Interviewer: The target is a gamma-butyrobetaine hydroxylase-like N-terminal domain-containing protein from Verrucomicrobiota: MAVSLTQATVIGNELAVSFSDGEELYLPLPTLRRACPCAACQGEPDALGRVLRPVVELGAKAFDLVKIEPIGGYAIQIGWADGHSTGLFSFDYLRRLALIGG

The starting antibody Fv, numbered sequentially along its heavy (HC) and light (LC) chains, is: VH: EVQLVQSGAEVKKPGESLKISCKGSGYTFTKSRMGWVRQMPGKGLEWMGDIRVKFSYTTYSEKFKVQVTISADKSISTAYLQWSSLKASDTAMYYCARTTFSLKNGKIIEDYYWGQGTLVTVSS VL: DIVMTQTPLSLSVTPGQPASISCRSSQSLVSSFRDNGLHWYLQKPGQSPQLLIYKISDRASGVPDRFSGSGSGTDFTLKISRVEAEDVGVYYCSQDPRGVTTFGQGTKVEIK

This is the structural model for those sequences.
């Protein structure tokens, strides 16, 4: 049940990841950036429970991956050339993105 | 056996629209990236853009970004390159090219295959 | 965009002799997080391009071992240890590590 990350690298415009169970995921960098799970990208509920997503215009540097850091055996933290690095992509979240992609 | 089969040669007039196709077989179409490359007569290769089929995400060269549309139809394993209004300067050979990747024993294995080309001639 | 510059643009080779083609990128292609996206293609007369070398030095399936690739940073080389008549055509380098592919201008190889 405990699945660990065995490899993460960028190939062309995609992040390629592999896990200890042999699963491989290939996720376009723009898909990852637009799906960043942090509060700044997804918004936080206000006092009425409504979620207001910020409107963010992303330049080319927002899609240029410059850092990958494993976190706690369950996620990776991705840093982007525009300075954004607050997103924690859990392994389960990465798998969900790969399934609903396309 | 991986095959990329492109639609036949086209002779068009300036201002006409055109959609050319590239049908893939022998692999899982949705697991690949399909690119389009222009080669003008007597010239080198120019990448126009590609589509990551699984995510329907397109990337364009800045030169071609507003000139063409790249798309795919997963149900028939086909990628497309489309112009809304052709110019004489669009006369060229157009290739589709498939790229796919796998991770195997910690090693990246890449496959690249090209279609046979589609000659597009745009003249008055 | 990364500019790829090939030298020479044309090369005439006596059969059986070696040939070397250089490709220089305007930016380094090597990164700790990225695969090396430097590739070599051959376009024989009247044919589609075909992959020869990917990731700087890995030969594509079916490519003879007389073809080898090397390099790092911004400087890359394709070598043919013994040129044969079937090697005639235009050789292109390409890069794609930033999601936008660019090709070199091509090097035409002929037999003299």
């Amino acid at each position: 049940m405990a699945v660990s990350l065995t490899q993460a690298t960028v190939i062309g415009n995609e992040l390629a990841v592999s896990f200890s169970d042999g699963e491989e995921l290939y996720l376009p960098l723009p898909t990852l950036r637009r799906a960043c799970p942090c509060a700044a990208c997804q918004g936080e509920p206000d006092a009425l429970g409504r979620v207001l997503r910020p409107v963010v215009e992303l330049g080319a540097k927002a899609f240029d991956l410059v850092k990958i850091e494993p976190i706690g055996g369950y996620a990776i933290q991705i840093g982007w050339a525009d300075g954004h690095s607050t997103g924690l992509f859990s392994f389960d979240y990465l798998r969900r993105l790969a399934l609903i992609g396309g | 056996e991986v095959q990329l089969v492109q639609s036949g040669a086209e002779v068009k007039k300036p201002g006409e629209s055109l959609k050319i196709s590239c049908k893939g077989s022998g692999y899982t179409f949705t697991k690949s990236r399909m690119g389009w490359v222009r080669q003008m007569p007597g010239k080198g290769l120019e990448w126009m853009g590609d589509i990551r089929v699984k995510f329907s995400y397109t990337t364009y060269s800045e030169k071609f970004k507003v000139q063409v549309t790249i798309s795919a139809d997963k149900s028939i394993s086909t990628a497309y390159l489309q112009w809304s209004s052709l110019k004489a300067s669009d006369t060229a050979m157009y290739y589709c090219a498939r790229t796919t990747f796998s991770l195997k024993n910690g090693k990246i294995i890449e496959d690249y295959y090209w279609g046979q080309g589609t000659l597009v001639t745009v003249s008055s | 965009d990364i500019v790829m510059t090939q030298t020479p643009l044309s090369l005439s080779v006596t059969p059986g002799q070696p040939a070397s083609i250089s490709c220089r990128s305007s930016q380094s292609l090597v990164s700790s997080f990225r695969d090396n996206g430097l590739h070599w293609y051959l376009q024989k007369p009247g044919q589609s391009p075909q992959l020869l070398i990917y990731k700087i030095s890995d030969r594509a399936s079916g490519v003879p071992d007389r073809f080898s690739g090397s390099g790092s940073g911004t400087d890359f080389t394709l070598k043919i240890s013994r040129v044969e008549a079937e090697d005639v055509g235009v050789y292109y380098c390409s890069q794609d590590p930033r999601g936008v592919t660019t090709f070199g201008q091509g090097t035409k190889v002929e037999i003299k």

Designer: Every structure and binding effect here is predicted by computation, not measured.

Interviewer: What does LC R34W, in CDR-L1, do?

Designer: Predicted affinity falls, so the start remains our reference. LC Arg34 rests against target Val10, forms a salt bridge with target Asp64 and hydrogen-bonds to the backbone of target Leu65. With bulky, uncharged tryptophan there, the complex cannot be modelled reliably.

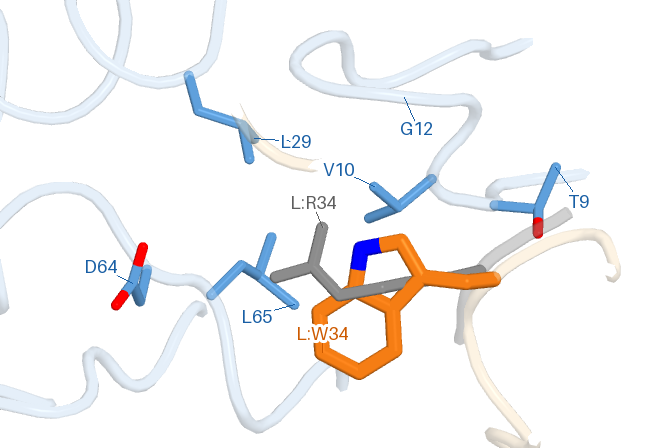
LC R34W, with the old side chain gray, the new one orange, and target residues including Val10, Asp64 and Leu65 blue. Throughout, dashed lines are the polar contacts of just the one model drawn; only those that persist from model to model count as bonds in the text.

Interviewer: What about HC F101Y + LC F33V?

Designer: This variant comes out ahead in the prediction and becomes the reference. In CDR-H3, HC Tyr101 keeps phenylalanine's contact with target Ile11 and adds packing and a backbone hydrogen bond with target Tyr26. In CDR-L1, the smaller LC Val33 preserves the backbone bonds to target Thr9 and Val10, still lies along target Leu65 to Lys67, and now reaches Ile68 too. Elsewhere, HC Thr59 gains a hydrogen bond to target Asn13, while LC Arg34 loses its bond to target Leu65. Since the mutations come together, neither can be credited alone.

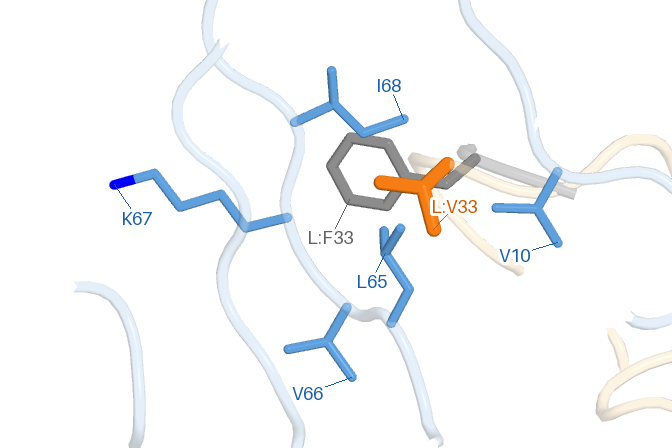
LC F33V beside target Val10 and Leu65 to Ile68.

Interviewer: And LC R34L on that background?

Designer: It is a poorer predicted binder. Leucine still touches target Val10, but cannot supply arginine's salt bridge to target Asp64 or the hydrogen bond it now makes to the backbone of target Gly12. Hydrophobic contact alone seems insufficient here.

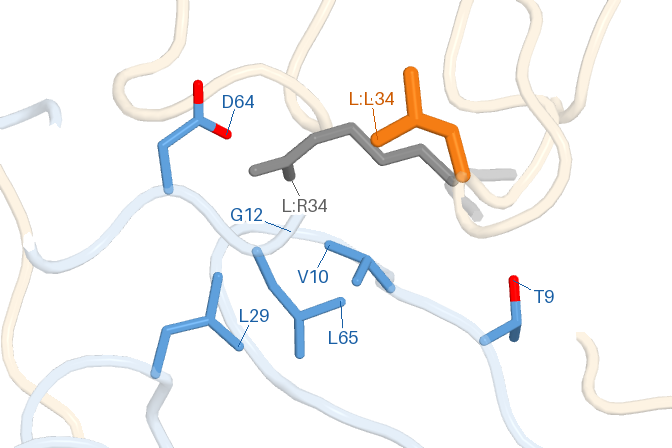
LC R34L near target Val10, Gly12 and Asp64.

Interviewer: How does LC P97F, in CDR-L3, fare?

Designer: Predicted affinity rises sharply, and this becomes the reference. Both proline and phenylalanine only graze target Gly12, so direct contacts do not explain the gain. Elsewhere, HC Leu103 picks up packing against target Tyr26, and HC Phe55 loses its contact with target Ala98. The effect may be indirect, through how the binder's loops sit together.

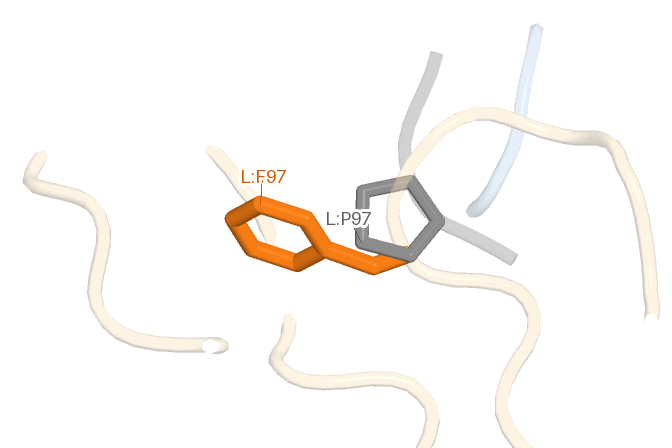
LC P97F, with no target residue close enough to draw.

Interviewer: What happens with HC S102Y, in CDR-H3?

Designer: It comes out behind in the prediction. Despite its size, tyrosine only skims target Glu24 and Tyr26, as serine does, and neighbouring HC Leu103 loses its packing against target Tyr26. The ring may disturb the loop while adding little of its own.

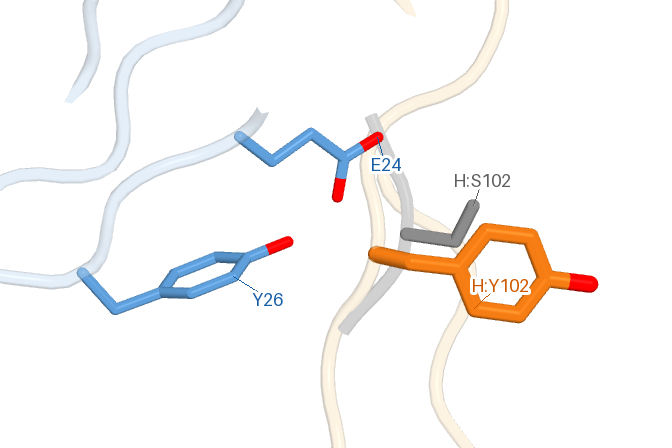
HC S102Y beside target Glu24 and Tyr26.

Interviewer: And LC V30L, in CDR-L1?

Designer: It is predicted to be tolerated, with essentially no change, so the reference keeps valine. Neither side chain makes lasting contact with the target, which probably explains why an extra carbon matters so little.

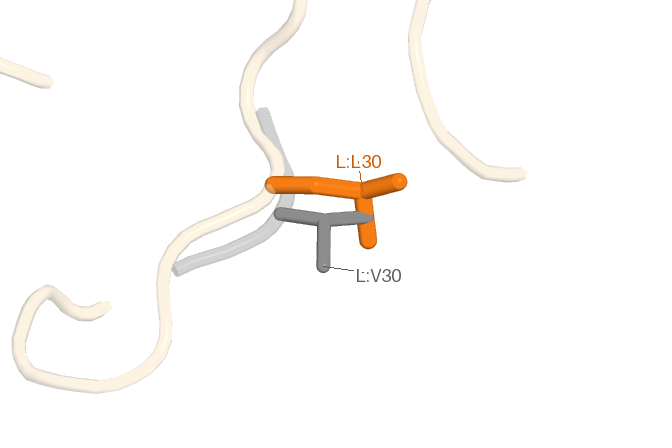
LC V30L, with no target residue within drawing range.

Interviewer: What comes of HC R33Y + LC R34L?

Designer: Predicted affinity falls steeply. In the reference, HC Arg33 in CDR-H1 lies against target Glu14, and LC Arg34 engages target Val10, Gly12 and Asp64. The variant has no dependable bound arrangement from which to read contacts. Removing two positive charges near acidic target residues is a plausible cause. LC R34L is unfavourable alone in an earlier background, but the tyrosine's share is not isolated.

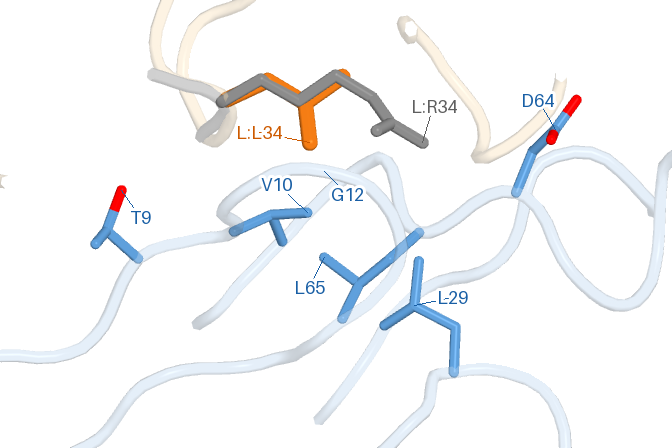
The LC R34L mutation of this pair, near target Val10, Gly12 and Asp64.

Interviewer: What does HC Y101G do?

Designer: It is predicted to be damaging. Tyrosine sits against target Ile11 and Tyr26 and makes a backbone hydrogen bond with the latter, whereas glycine hardly reaches either. HC Leu103 also loses its hold on target Glu24 and its packing against target Tyr26, though it gains a backbone bond there. The ring probably both covers the target surface and steadies CDR-H3, which glycine would leave more flexible.

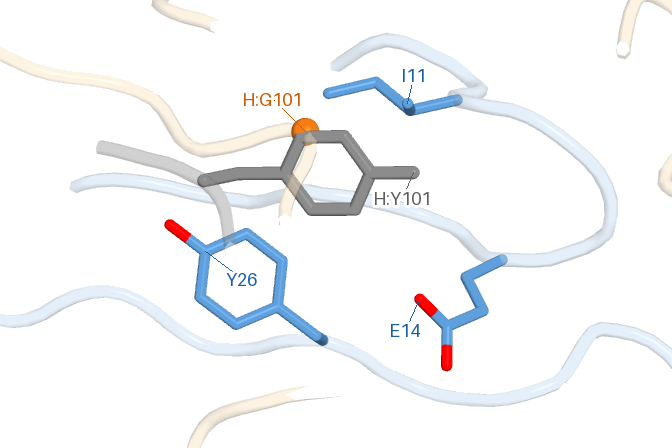
HC Y101G with target Ile11, Glu14 and Tyr26.

Interviewer: How about LC R34Y?

Designer: The prediction puts it behind the reference. Tyrosine keeps the contact with target Val10 and hydrogen-bonds to target Asp64, but the salt bridge and the bond to target Gly12 are gone. A neutral hydrogen bond apparently cannot replace what arginine's charged group, with its several donors, provides.

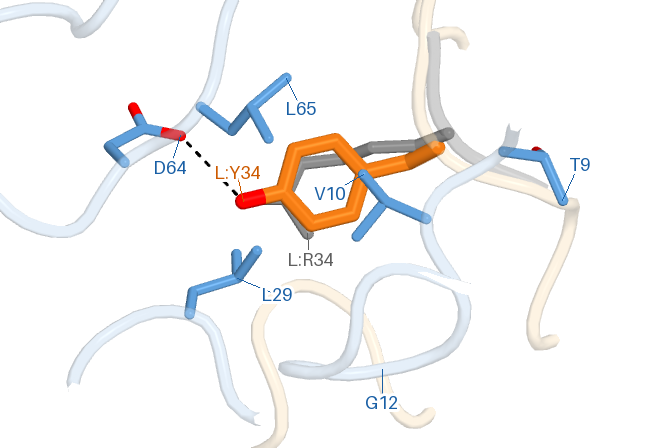
LC R34Y near target Val10, Gly12 and Asp64.

Interviewer: And LC F97L?

Designer: That gives a poorer predicted binder, so phenylalanine stays. Leucine has the same faint contact with target Gly12, yet both HC Tyr101 and HC Leu103 stop packing against target Tyr26. Taken with the proline result, this suggests that the aromatic ring supports CDR-H3 indirectly, in a way the two smaller side chains do not.

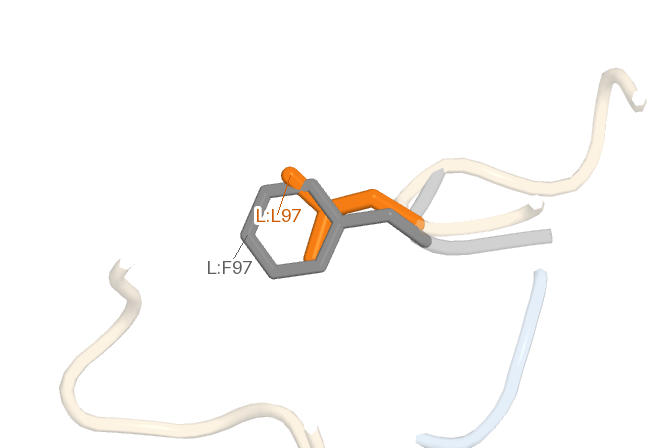
LC F97L, with no target residue near enough to show.

Interviewer: What is the result for LC R34E + LC D35S?

Designer: Predicted affinity falls. LC Glu34 still touches target Val10, but loses the links to target Gly12 and Asp64 and brings a negative charge near that aspartate. LC Ser35 retains the backbone pairing with target Val10 and adds a backbone bond to target Thr9, while giving up contact with target Ile11. The charge reversal is a likely contributor, though the two effects cannot be separated.

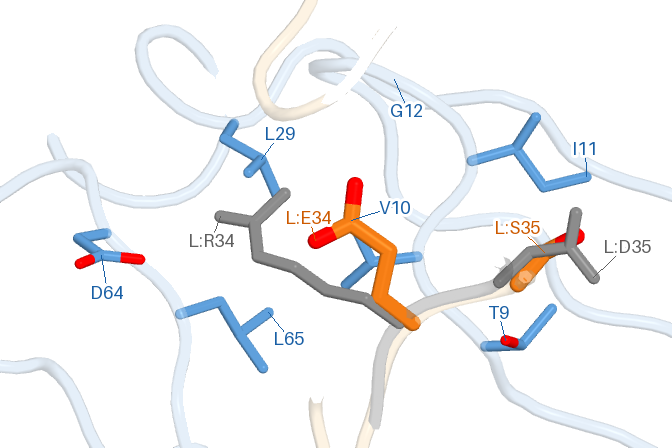
LC R34E + LC D35S with target Thr9 to Gly12 and Asp64.

Interviewer: What about HC I108L, in CDR-H3?

Designer: It is predicted to be damaging. Isoleucine spans target Thr9 and Ile11, while leucine reaches only Ile11. The hydrogen bonds from HC Thr59 to target Asn13 and from HC Tyr101 to target Tyr26 also disappear, as does HC Leu103's packing on that tyrosine. The two side chains are the same size, so where they branch seems to matter.

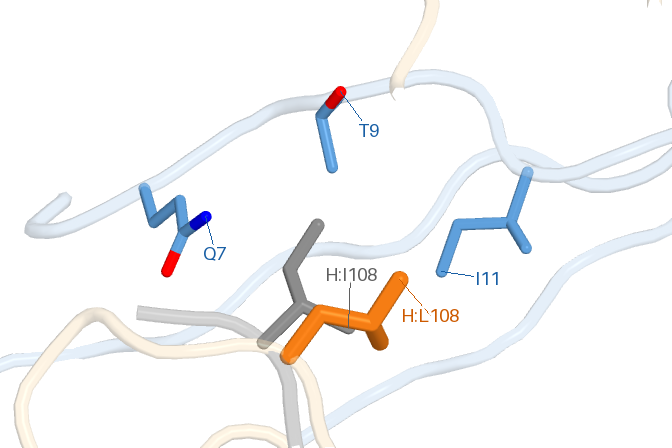
HC I108L beside target Gln7, Thr9 and Ile11.

Interviewer: How does HC R33K do?

Designer: It is a better predicted binder and becomes the reference. Lysine keeps arginine's positive charge and its contact with target Glu14, and adds a hydrogen bond to target Asn13. HC Phe55 also regains its contact with target Ala98. Lysine's compact amino group may fit this polar spot better than arginine's broad tip.

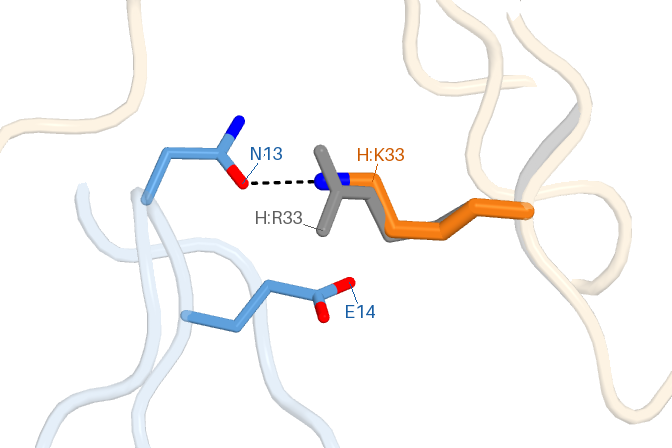
HC R33K beside target Asn13 and Glu14.

Interviewer: And LC R98K, in CDR-L3?

Designer: Predicted affinity is about level, and the reference keeps arginine. Either residue forms a salt bridge with target Asp64, so charge appears to count for more than shape here.

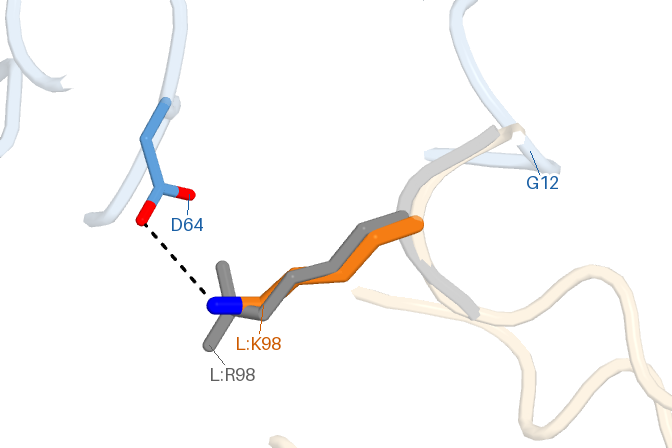
LC R98K with target Gly12 and Asp64.

Interviewer: What does the neighbouring LC G99M do?

Designer: It comes out behind in the prediction. Glycine only brushes target Gly12 and Asn13, whereas methionine settles against target Asn13 and Pro30. LC Asp96 gains a backbone bond with target Gly12, but LC Asp35 loses contact with target Ile11. The contacts give no clear explanation; perhaps the loop needs glycine's small size or backbone freedom.

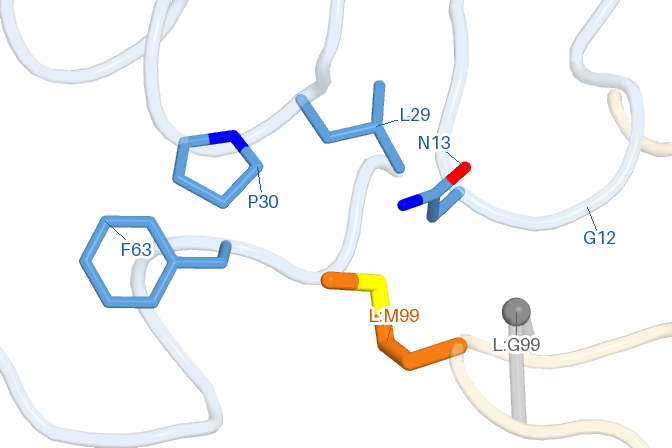
LC G99M near target Gly12, Asn13 and Pro30.

Interviewer: And LC D96E, in the same loop?

Designer: Predicted affinity falls. The longer glutamate presses against target Gly12, which aspartate scarcely reaches. Meanwhile, HC Lys33 loses its bond to target Asn13, LC Val33 its contact with target Ile68, and LC Asp35 its contact with target Ile11. The extra length may nudge the target away from these partners.

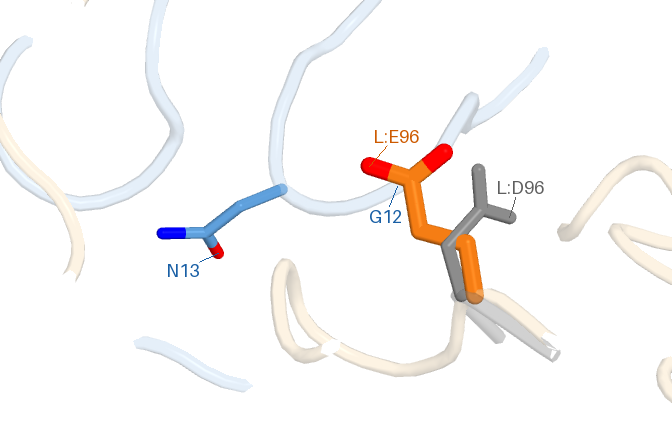
LC D96E beside target Gly12 and Asn13.

Interviewer: Which variant ranks highest overall?

Designer: The one carrying HC R33K + HC F101Y + LC F33V + LC P97F. It is a far better predicted binder than the start, with a confidently modelled interface. Its sequence is: VH: EVQLVQSGAEVKKPGESLKISCKGSGYTFTKSKMGWVRQMPGKGLEWMGDIRVKFSYTTYSEKFKVQVTISADKSISTAYLQWSSLKASDTAMYYCARTTYSLKNGKIIEDYYWGQGTLVTVSS VL: DIVMTQTPLSLSVTPGQPASISCRSSQSLVSSVRDNGLHWYLQKPGQSPQLLIYKISDRASGVPDRFSGSGSGTDFTLKISRVEAEDVGVYYCSQDFRGVTTFGQGTKVEIK

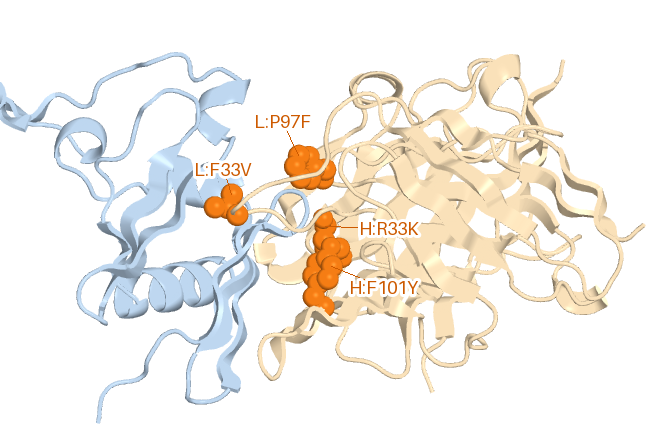
The final complex, with the target pale blue, the binder pale orange and side chains that differ from the start as orange spheres.

Interviewer: So what does this target want from a binder?

Designer: The predictions favor positive charge at two acidic sites. Target Asp64 pairs with LC Arg34, which outranks every replacement tried, and with arginine or lysine at LC position 98. Target Glu14 forms a salt bridge with HC Arg52 and touches HC position 33, where lysine is preferred.

They also favor closely fitted packing on the target's strands: an aromatic ring at HC position 101 over target Ile11 and Tyr26, HC Ile108 across target Thr9 and Ile11, and HC Leu103 against target Ala16 to Ser18, Glu24 and Tyr26. LC Val33 covers target Leu65 to Ile68 and, with LC Asp35, pairs with the backbone of target Val10. The rings of HC Phe55 and Tyr57, never varied here, cover the area around target Pro28. Phenylalanine is preferred at LC position 97 despite hardly meeting the target.

The predictions argue against removing or reversing the charge of LC Arg34, stripping the rings from HC Tyr101 or LC Phe97, changing the branching of HC Ile108, and adding bulk at HC Ser102, LC Asp96 or LC Gly99, even where the larger residue touches more of the target.